Interviewer: The target is a putative pterin-4-alpha-carbinolamine dehydratase from bacteria: MSPLSFQELESELKQLNGWTIENGKLHRAYQFPSFVEAFGFMSSLALVSEALGHHPEWFNVYNRVTIDLTTHDAGGITSKDIEWARKANQLEQFP

The starting minibinder is: SNKDKVEELFKKYGGAAFIKNKDGSFVFLFEANGNPFSREIKAFSEAELDKILADPEIQAEMERMLAALQ

Predicted structure:
Amino acid sequence: MSPLSFQELESELKQLNGWTIENGKLHRAYQFPSFVEAFGFMSSLALVSEALGHHPEWFNVYNRVTIDLTTHDAGGITSKDIEWARKANQLEQFP
Amino acid sequence: SNKDKVEELFKKYGGAAFIKNKDGSFVFLFEANGNPFSREIKAFSEAELDKILADPEIQAEMERMLAALQ
């Protein structure tokens, strides 16, 4: 699997509200009203990660979750990273 | 437009595009040496974007990014 081309990234980012590219990775930071809500979000995305066979680099302190997505074997951002980010945005709407 | 001018300048080094998100804000996506970079721009229309891109502080930042590509 190859990293997305510039044109593919352009098209995908139009649909990925809140996501940017930081240090070569697809990036987003979340802040929730509480630790329990942050943990619940991460727990739901743990299930998504297993279903997709693709897992994020992420960090949680209290109510904050910071997420970085890349496909290490491909050396960049792939469609797997995009699909994960899309699922995260969908969960944000329907916690 | 200022957005067109910025895209033209950055395209010398790879891809460059201003992308409008679903919430109406913009991201500037560009490419250097095959690597993607982005920067969020808090503008909610093309007219507002062009106004922000005329700001001397933003122009200086864009120039710093271009210099780093050389």

Designer: None of these binders has been made or tested, and all structures and outcomes are predictions.

Interviewer: The first design swaps I to E at position 19 and F to E at 30. What happens?

Designer: Binder I19, on the first strand, rests against the target's helical E10, L13 and K14, while F30 grazes target F6. The pair is expected to hurt badly, and no reliable binding pose emerges. Putting a negative charge beside the target's acidic E10 and greasy L13 is probably costly, though either swap could be responsible.

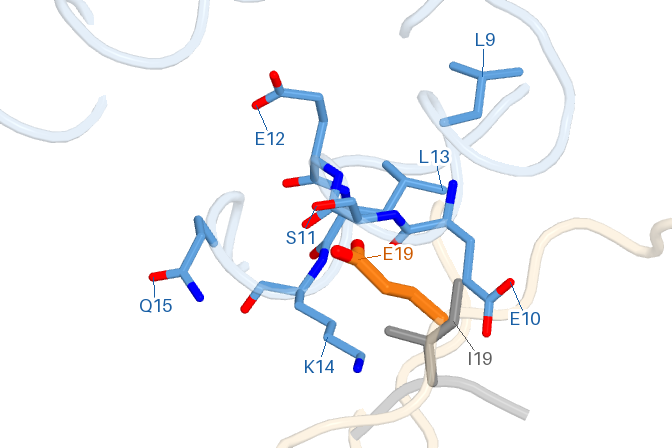
I to E at 19 on the parent's pose near target E10, L13 and K14, with the old side chain gray, the new one orange and target residues blue. In every panel, a dashed line is a polar contact in that particular model; the text counts only contacts that most of the models share.

Interviewer: What about I to A at 19, L to I at 29 and S to F at 38?

Designer: Besides I19, this changes binder L29, which lies against target F6, L9, E10 and L13, and binder S38, which hydrogen-bonds to the backbone of target I21. The modelled interaction gets far weaker, with no dependable pose. Alanine offers less packing surface and phenylalanine has no hydroxyl, so there are several plausible causes.

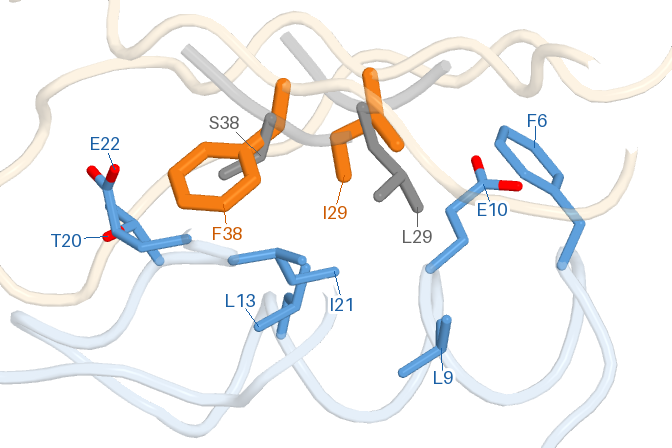
L to I at 29 and S to F at 38 on the parent's pose, near target F6, L13 and I21.

Interviewer: And I to G at 19, K to R at 22 and E to V at 31?

Designer: Binder I19 covers target E10, L13 and K14, binder K22 touches target Q15, and binder E31 meets target F6. This is a much poorer predicted binder, whose placement is uncertain. Glycine removes the side chain at 19 and suits strands poorly, which may contribute.

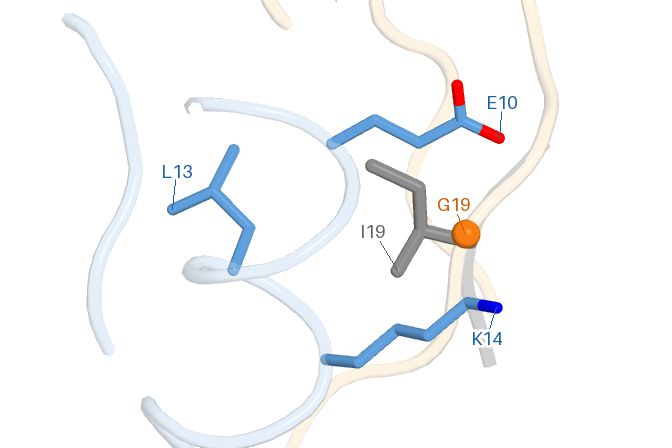
I to G at 19 on the parent's pose, beside target E10, L13 and K14.

Interviewer: Suppose we swap E to I at 31 and S to H at 38?

Designer: Those residues contact target F6 and the backbone of target I21, respectively. Changing both is predicted to be very harmful, leaving no convincing complex. Histidine may be too bulky so close to the target's strand, but its effect is not isolated.

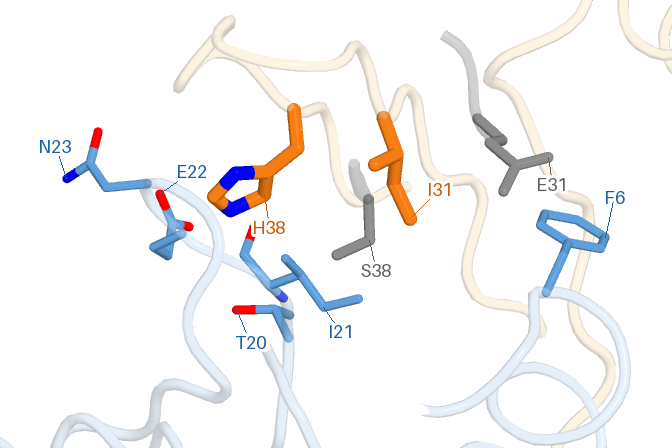
E to I at 31 and S to H at 38 on the parent's pose, near target F6, T20 and I21.

Interviewer: How does E to Q at 57 do alone?

Designer: Binder E57 sits in a helix and has no lasting contact with the target. The swap is expected to help, and this design becomes the parent. Q57 makes no steady contact either. Binder K22 moves from target Q15 to N17, and binder D23 lets go of that N17. Removing a negative charge may act indirectly, but the contacts don't explain the gain.

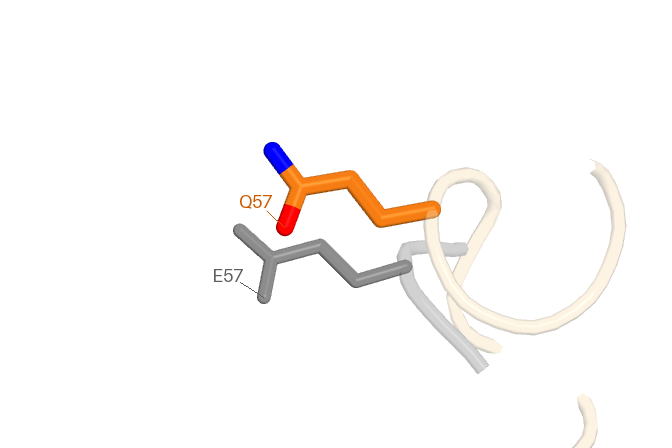
E to Q at 57, with no target residue near enough to draw.

Interviewer: What comes of G to R at 15, A to E at 17 and L to R at 29?

Designer: Binder G15 brushes target F6, binder A17 touches target F6 and E10, and binder L29 covers the hydrophobic face of that helix. The swaps are predicted to weaken binding sharply, and no pose is trustworthy. Burying arginine there is probably expensive, and the new glutamate may repel target E10.

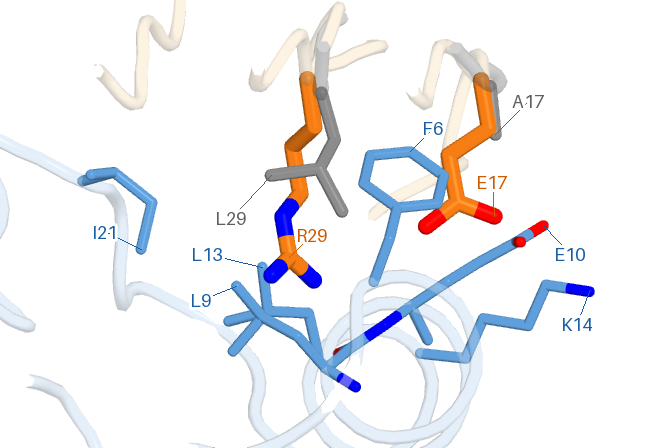
A to E at 17 and L to R at 29 on the parent's pose, near target F6, E10 and L13.

Interviewer: And F to I at 37 with S to N at 38?

Designer: Both sit by target I21, with F37 skimming it and S38 packing and hydrogen-bonding there. The modelled interaction becomes much weaker and has no clear arrangement. Asparagine can also hydrogen-bond, but it may need more room than this site allows.

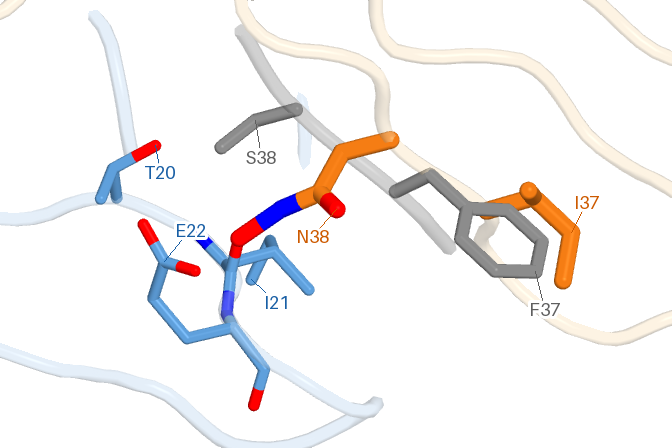
F to I at 37 and S to N at 38, beside target T20, I21 and E22.

Interviewer: What about G to I at 15, I to H at 19 and L to M at 29?

Designer: Binder G15 is at the edge of target F6, while binder I19 and L29 share target E10 and L13. The combination is expected to hurt greatly, and the binder finds no reliable placement. Reshaping both residues over target L13 may spoil the fit.

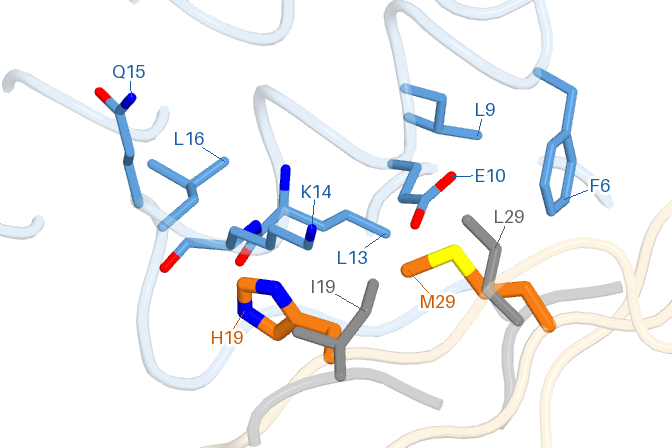
I to H at 19 and L to M at 29 on the parent's pose, near target E10, L13 and K14.

Interviewer: How about G to S at 15 and I to F at 19?

Designer: The glycine lightly contacts target F6, and the isoleucine sits on target E10, L13 and K14. The result is a far poorer predicted binder without a credible pose. Phenylalanine is hydrophobic too, so shape may matter at 19, although the serine could share the blame.

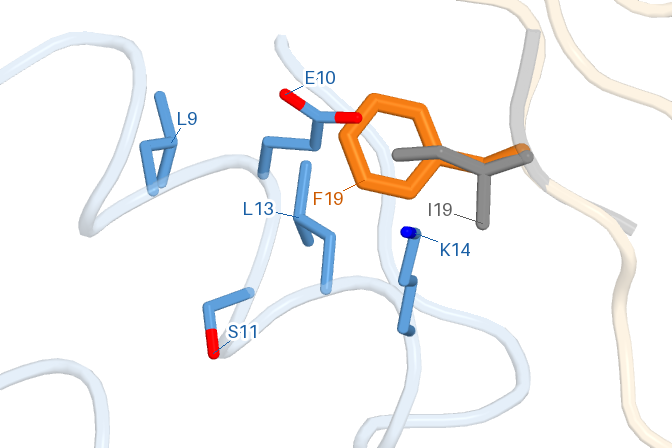
I to F at 19 on the parent's pose, near target E10, L13 and K14.

Interviewer: Now take A to G at 16, S to D at 38 and E to D at 40.

Designer: Binder A16 and E40 only graze target F6 and T20, respectively, and binder S38 bonds to target I21. These swaps are predicted to be severely harmful, with no settled complex. Glycine and aspartate are poor strand formers, so they may loosen the binder's sheet.

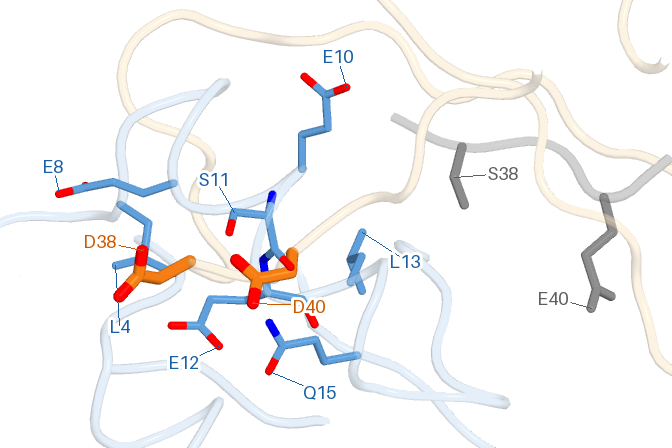
S to D at 38 and E to D at 40 on the parent's pose, with target E8, E10, E12 and L13 drawn.

Interviewer: What do L to I at 29 and F to R at 37 do?

Designer: Binder L29 reaches target F6, L9, E10 and L13, and binder F37 brushes target I21. The modelled interaction gets weaker. I29 keeps the other contacts but loses target L9, R37 still skims target I21, and binder D23 regains target N17. Isoleucine branches closer to the backbone than leucine, which may cost it the reach to L9, though the arginine could also matter.

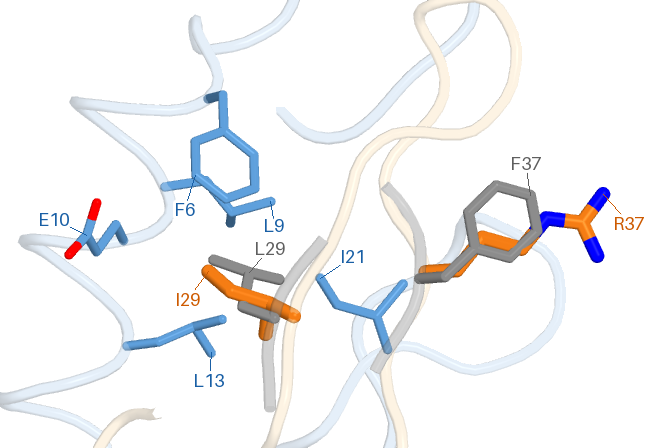
L to I at 29 and F to R at 37, near target F6, L9, L13 and I21.

Interviewer: And A to M at 17 by itself?

Designer: Binder A17 rests against target F6 and E10. This one swap is expected to hurt a great deal, and no dependable pose remains. Extra hydrophobic surface apparently isn't enough at this partly charged site, but there are no contacts to show why.

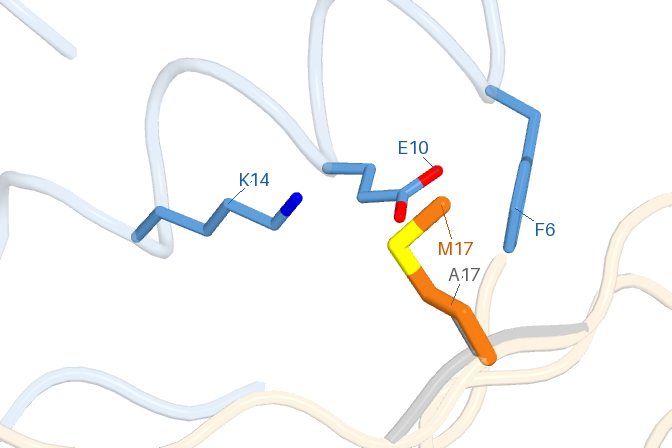
A to M at 17 on the parent's pose, near target F6, E10 and K14.

Interviewer: What about P to V at 36 and S to A at 38?

Designer: Binder P36 touches target L9 and I21, and binder S38 bonds to that I21. Together the swaps are predicted to weaken binding greatly, leaving the placement unresolved. Proline's rigid ring may hold the strand in a useful shape, but this design cannot separate the two changes.

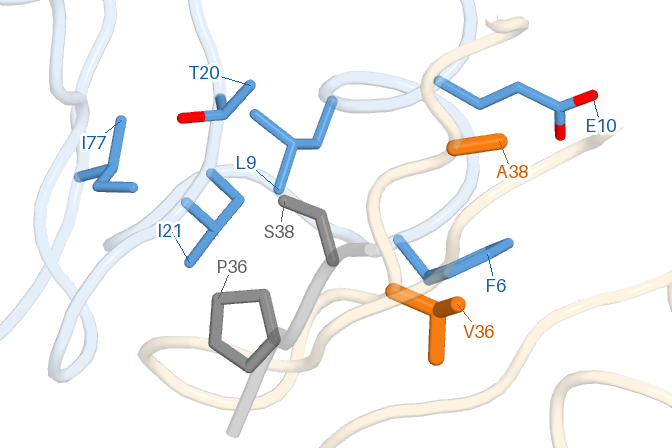
P to V at 36 and S to A at 38 on the parent's pose, near target L9, T20 and I21.

Interviewer: How do A to H at 17 and E to I at 40 fare?

Designer: The alanine contacts target F6 and E10, and the glutamate just reaches target T20. This is a much poorer predicted binder, with no convincing pose. A stiff histidine ring may fit awkwardly against the target helix, though that is only a guess.

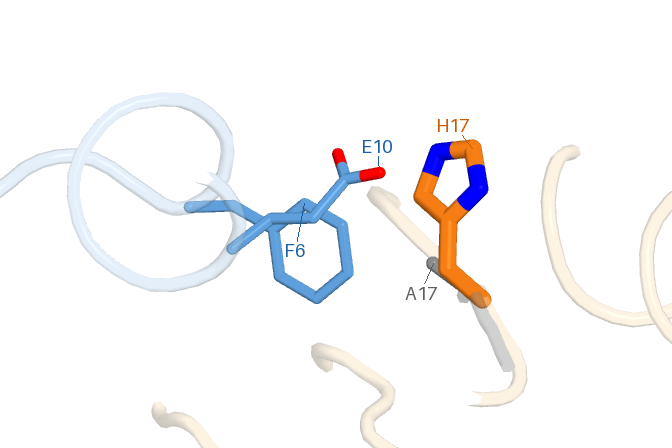
A to H at 17, beside target F6 and E10.

Interviewer: And N to Q at 21 with S to A at 38?

Designer: Binder N21 skims the target loop at N17 and G18, while binder S38 packs and hydrogen-bonds at target I21. The modelled interaction gets stronger, so both swaps pass into the new parent.

Binder Q21 hydrogen-bonds to the backbone of target L13, L16 and G18 and rests on target N17. Binder A38 packs against target T20 and I21, forming a backbone-to-backbone hydrogen bond with I21. Binder K22 trades its packing on target N17 for a hydrogen bond to target Q15, and binder D23 gains packing and a backbone hydrogen bond at target N17.

Glutamine's extra carbon probably brings its amide within reach of the end of the target helix, while alanine may let the strands sit close. Neither swap can take sole credit.

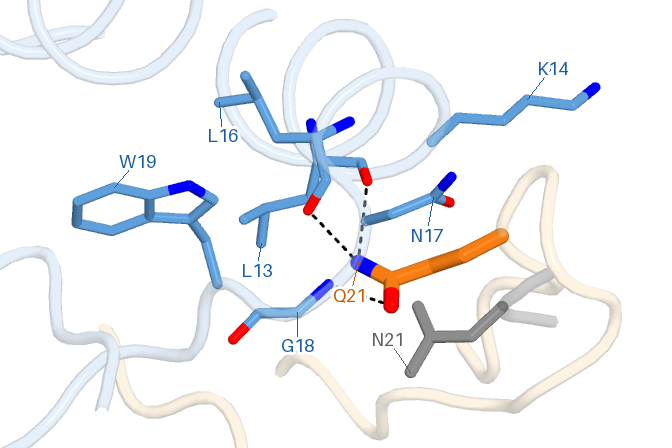
N to Q at 21, near target L13, L16, N17 and G18.

Interviewer: What follows from G to A at 15 and L to F at 29?

Designer: Binder G15 grazes target F6, and binder L29 covers target F6, L9, E10 and L13. The pair is predicted to be very harmful. A15 packs on target F6 and F29 extends to target I21, but binder A17 loses target F6 and E10, and binder K22 loses its bond to target Q15. The larger ring may prop the surfaces apart, gaining contact locally at its neighbors' expense.

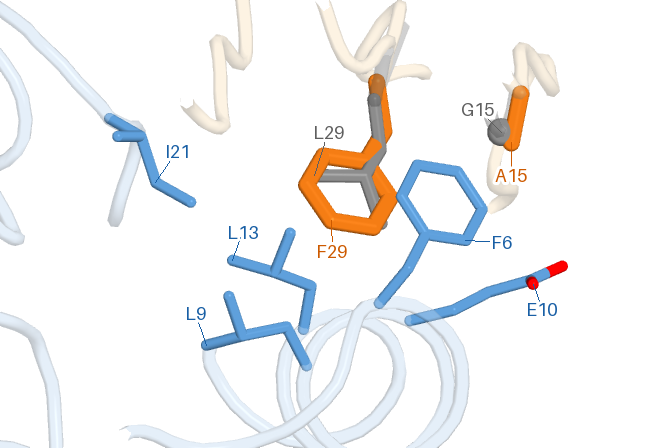
G to A at 15 and L to F at 29, near target F6, L9, L13 and I21.

Interviewer: What about G to E at 15, A to K at 17 and K to N at 22?

Designer: Binder G15 and A17 sit by target F6, with A17 also on target E10, and binder K22 hydrogen-bonds to target Q15 and N17. The swaps are predicted to strengthen binding, and all three are carried into the parent.

Binder E15 packs on target F6 and hydrogen-bonds to target Q7. Binder K17 keeps alanine's contacts and adds a salt bridge to target E10. Binder N22 touches target Q15 and forms a backbone-to-backbone hydrogen bond with target K14, which binder Q21 now also touches. Binder D23 gives up its backbone bond to target N17.

Glutamate and lysine probably suit this edge because their carbon stems can rest on F6 while their tips find polar partners. The individual contributions are unknown.

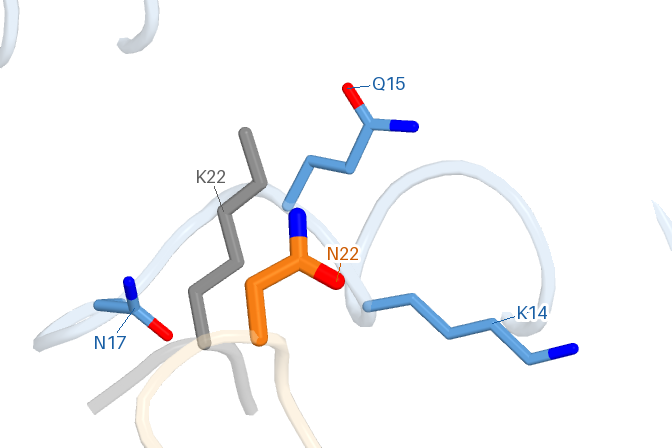
K to N at 22, near target K14, Q15 and N17.

Interviewer: And K to R at 17, I to M at 19 and Q to K at 21?

Designer: Binder K17 pairs with target E10, binder I19 covers target E10, L13 and K14, and binder Q21 bonds to the backbone of target L13 and L16. The modelled interaction gets far weaker. R17 keeps the salt bridge, M19 keeps the same partners, and binder N22 gains packing on target K14. K21, however, merely rests on target L13 and K14. The lost backbone hydrogen bonds are the likeliest cause, though the other swaps may contribute.

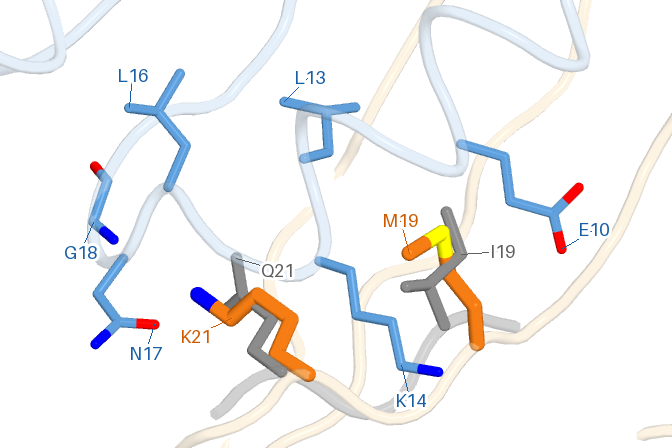
I to M at 19 and Q to K at 21, near target L13, K14, L16 and N17.

Interviewer: What happens with F to E at 37 and R to K at 64?

Designer: Binder F37 brushes target I21, and R64, in a binder helix, has no lasting target contact. This is expected to hurt substantially. Neither new residue holds a contact, and the binder shifts. Its I19 leaves target L13 and K14, and its Q21 loses the bond to target L13. New contacts from binder E15, K17 and Q21 to target F6, Q7 and T20, respectively, apparently don't compensate. F37 may support the binder's own structure, which a charged replacement could disturb.

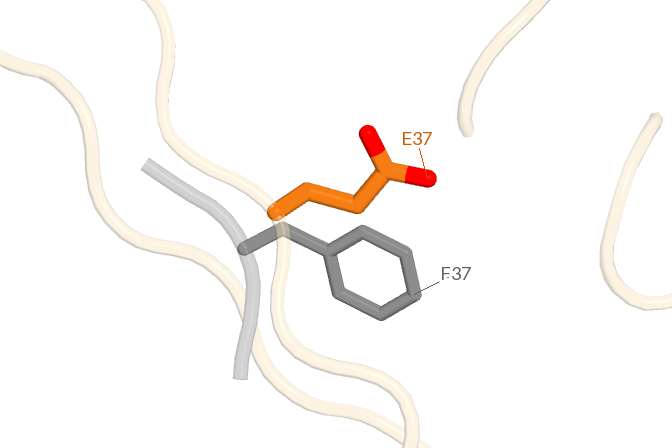
F to E at 37, with the old binder laid onto the new pose and no target residue near enough to draw.

Interviewer: Which design comes out best overall?

Designer: The one carrying E15, K17, Q21, N22, A38 and Q57. It is a far better predicted binder than the start, with a confidently modelled interface: SNKDKVEELFKKYGEAKFIKQNDGSFVFLFEANGNPFAREIKAFSEAELDKILADPQIQAEMERMLAALQ

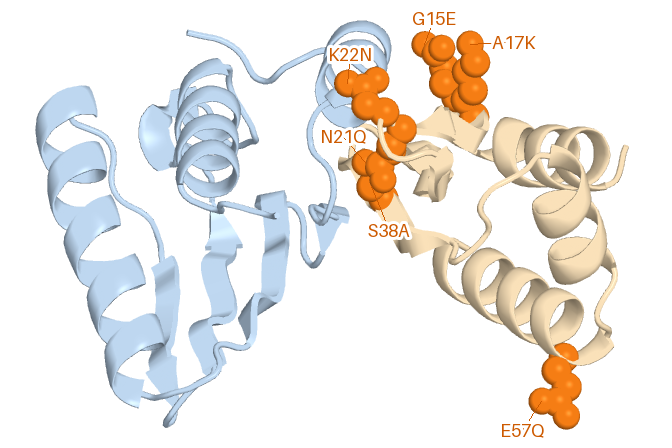
The final complex, with the target pale blue, the binder pale orange and side chains changed from the start as orange spheres.

Interviewer: So what does this target want from a binder?

Designer: The predictions favor a fitted hydrophobic center, with binder I19 and L29 against the target helix around L13, P36 on target L9 and I21, and E31 beside target F6. Every design replacing I19, L29 or P36 fares worse, although each also carries other swaps.

Around that center they favor polar partners: binder E15 for target Q7, binder K17 for target E10, and binder Q21 and N22 for the backbone at the end of the target helix, with binder D23 on target N17. A small residue at 38 suits the target's strand, where binder A38 and R39 both hydrogen-bond to the backbone of I21.

They argue against charge or extra bulk at 19, 29 and 38, methionine at 17, and replacing F37 or the amide at 21.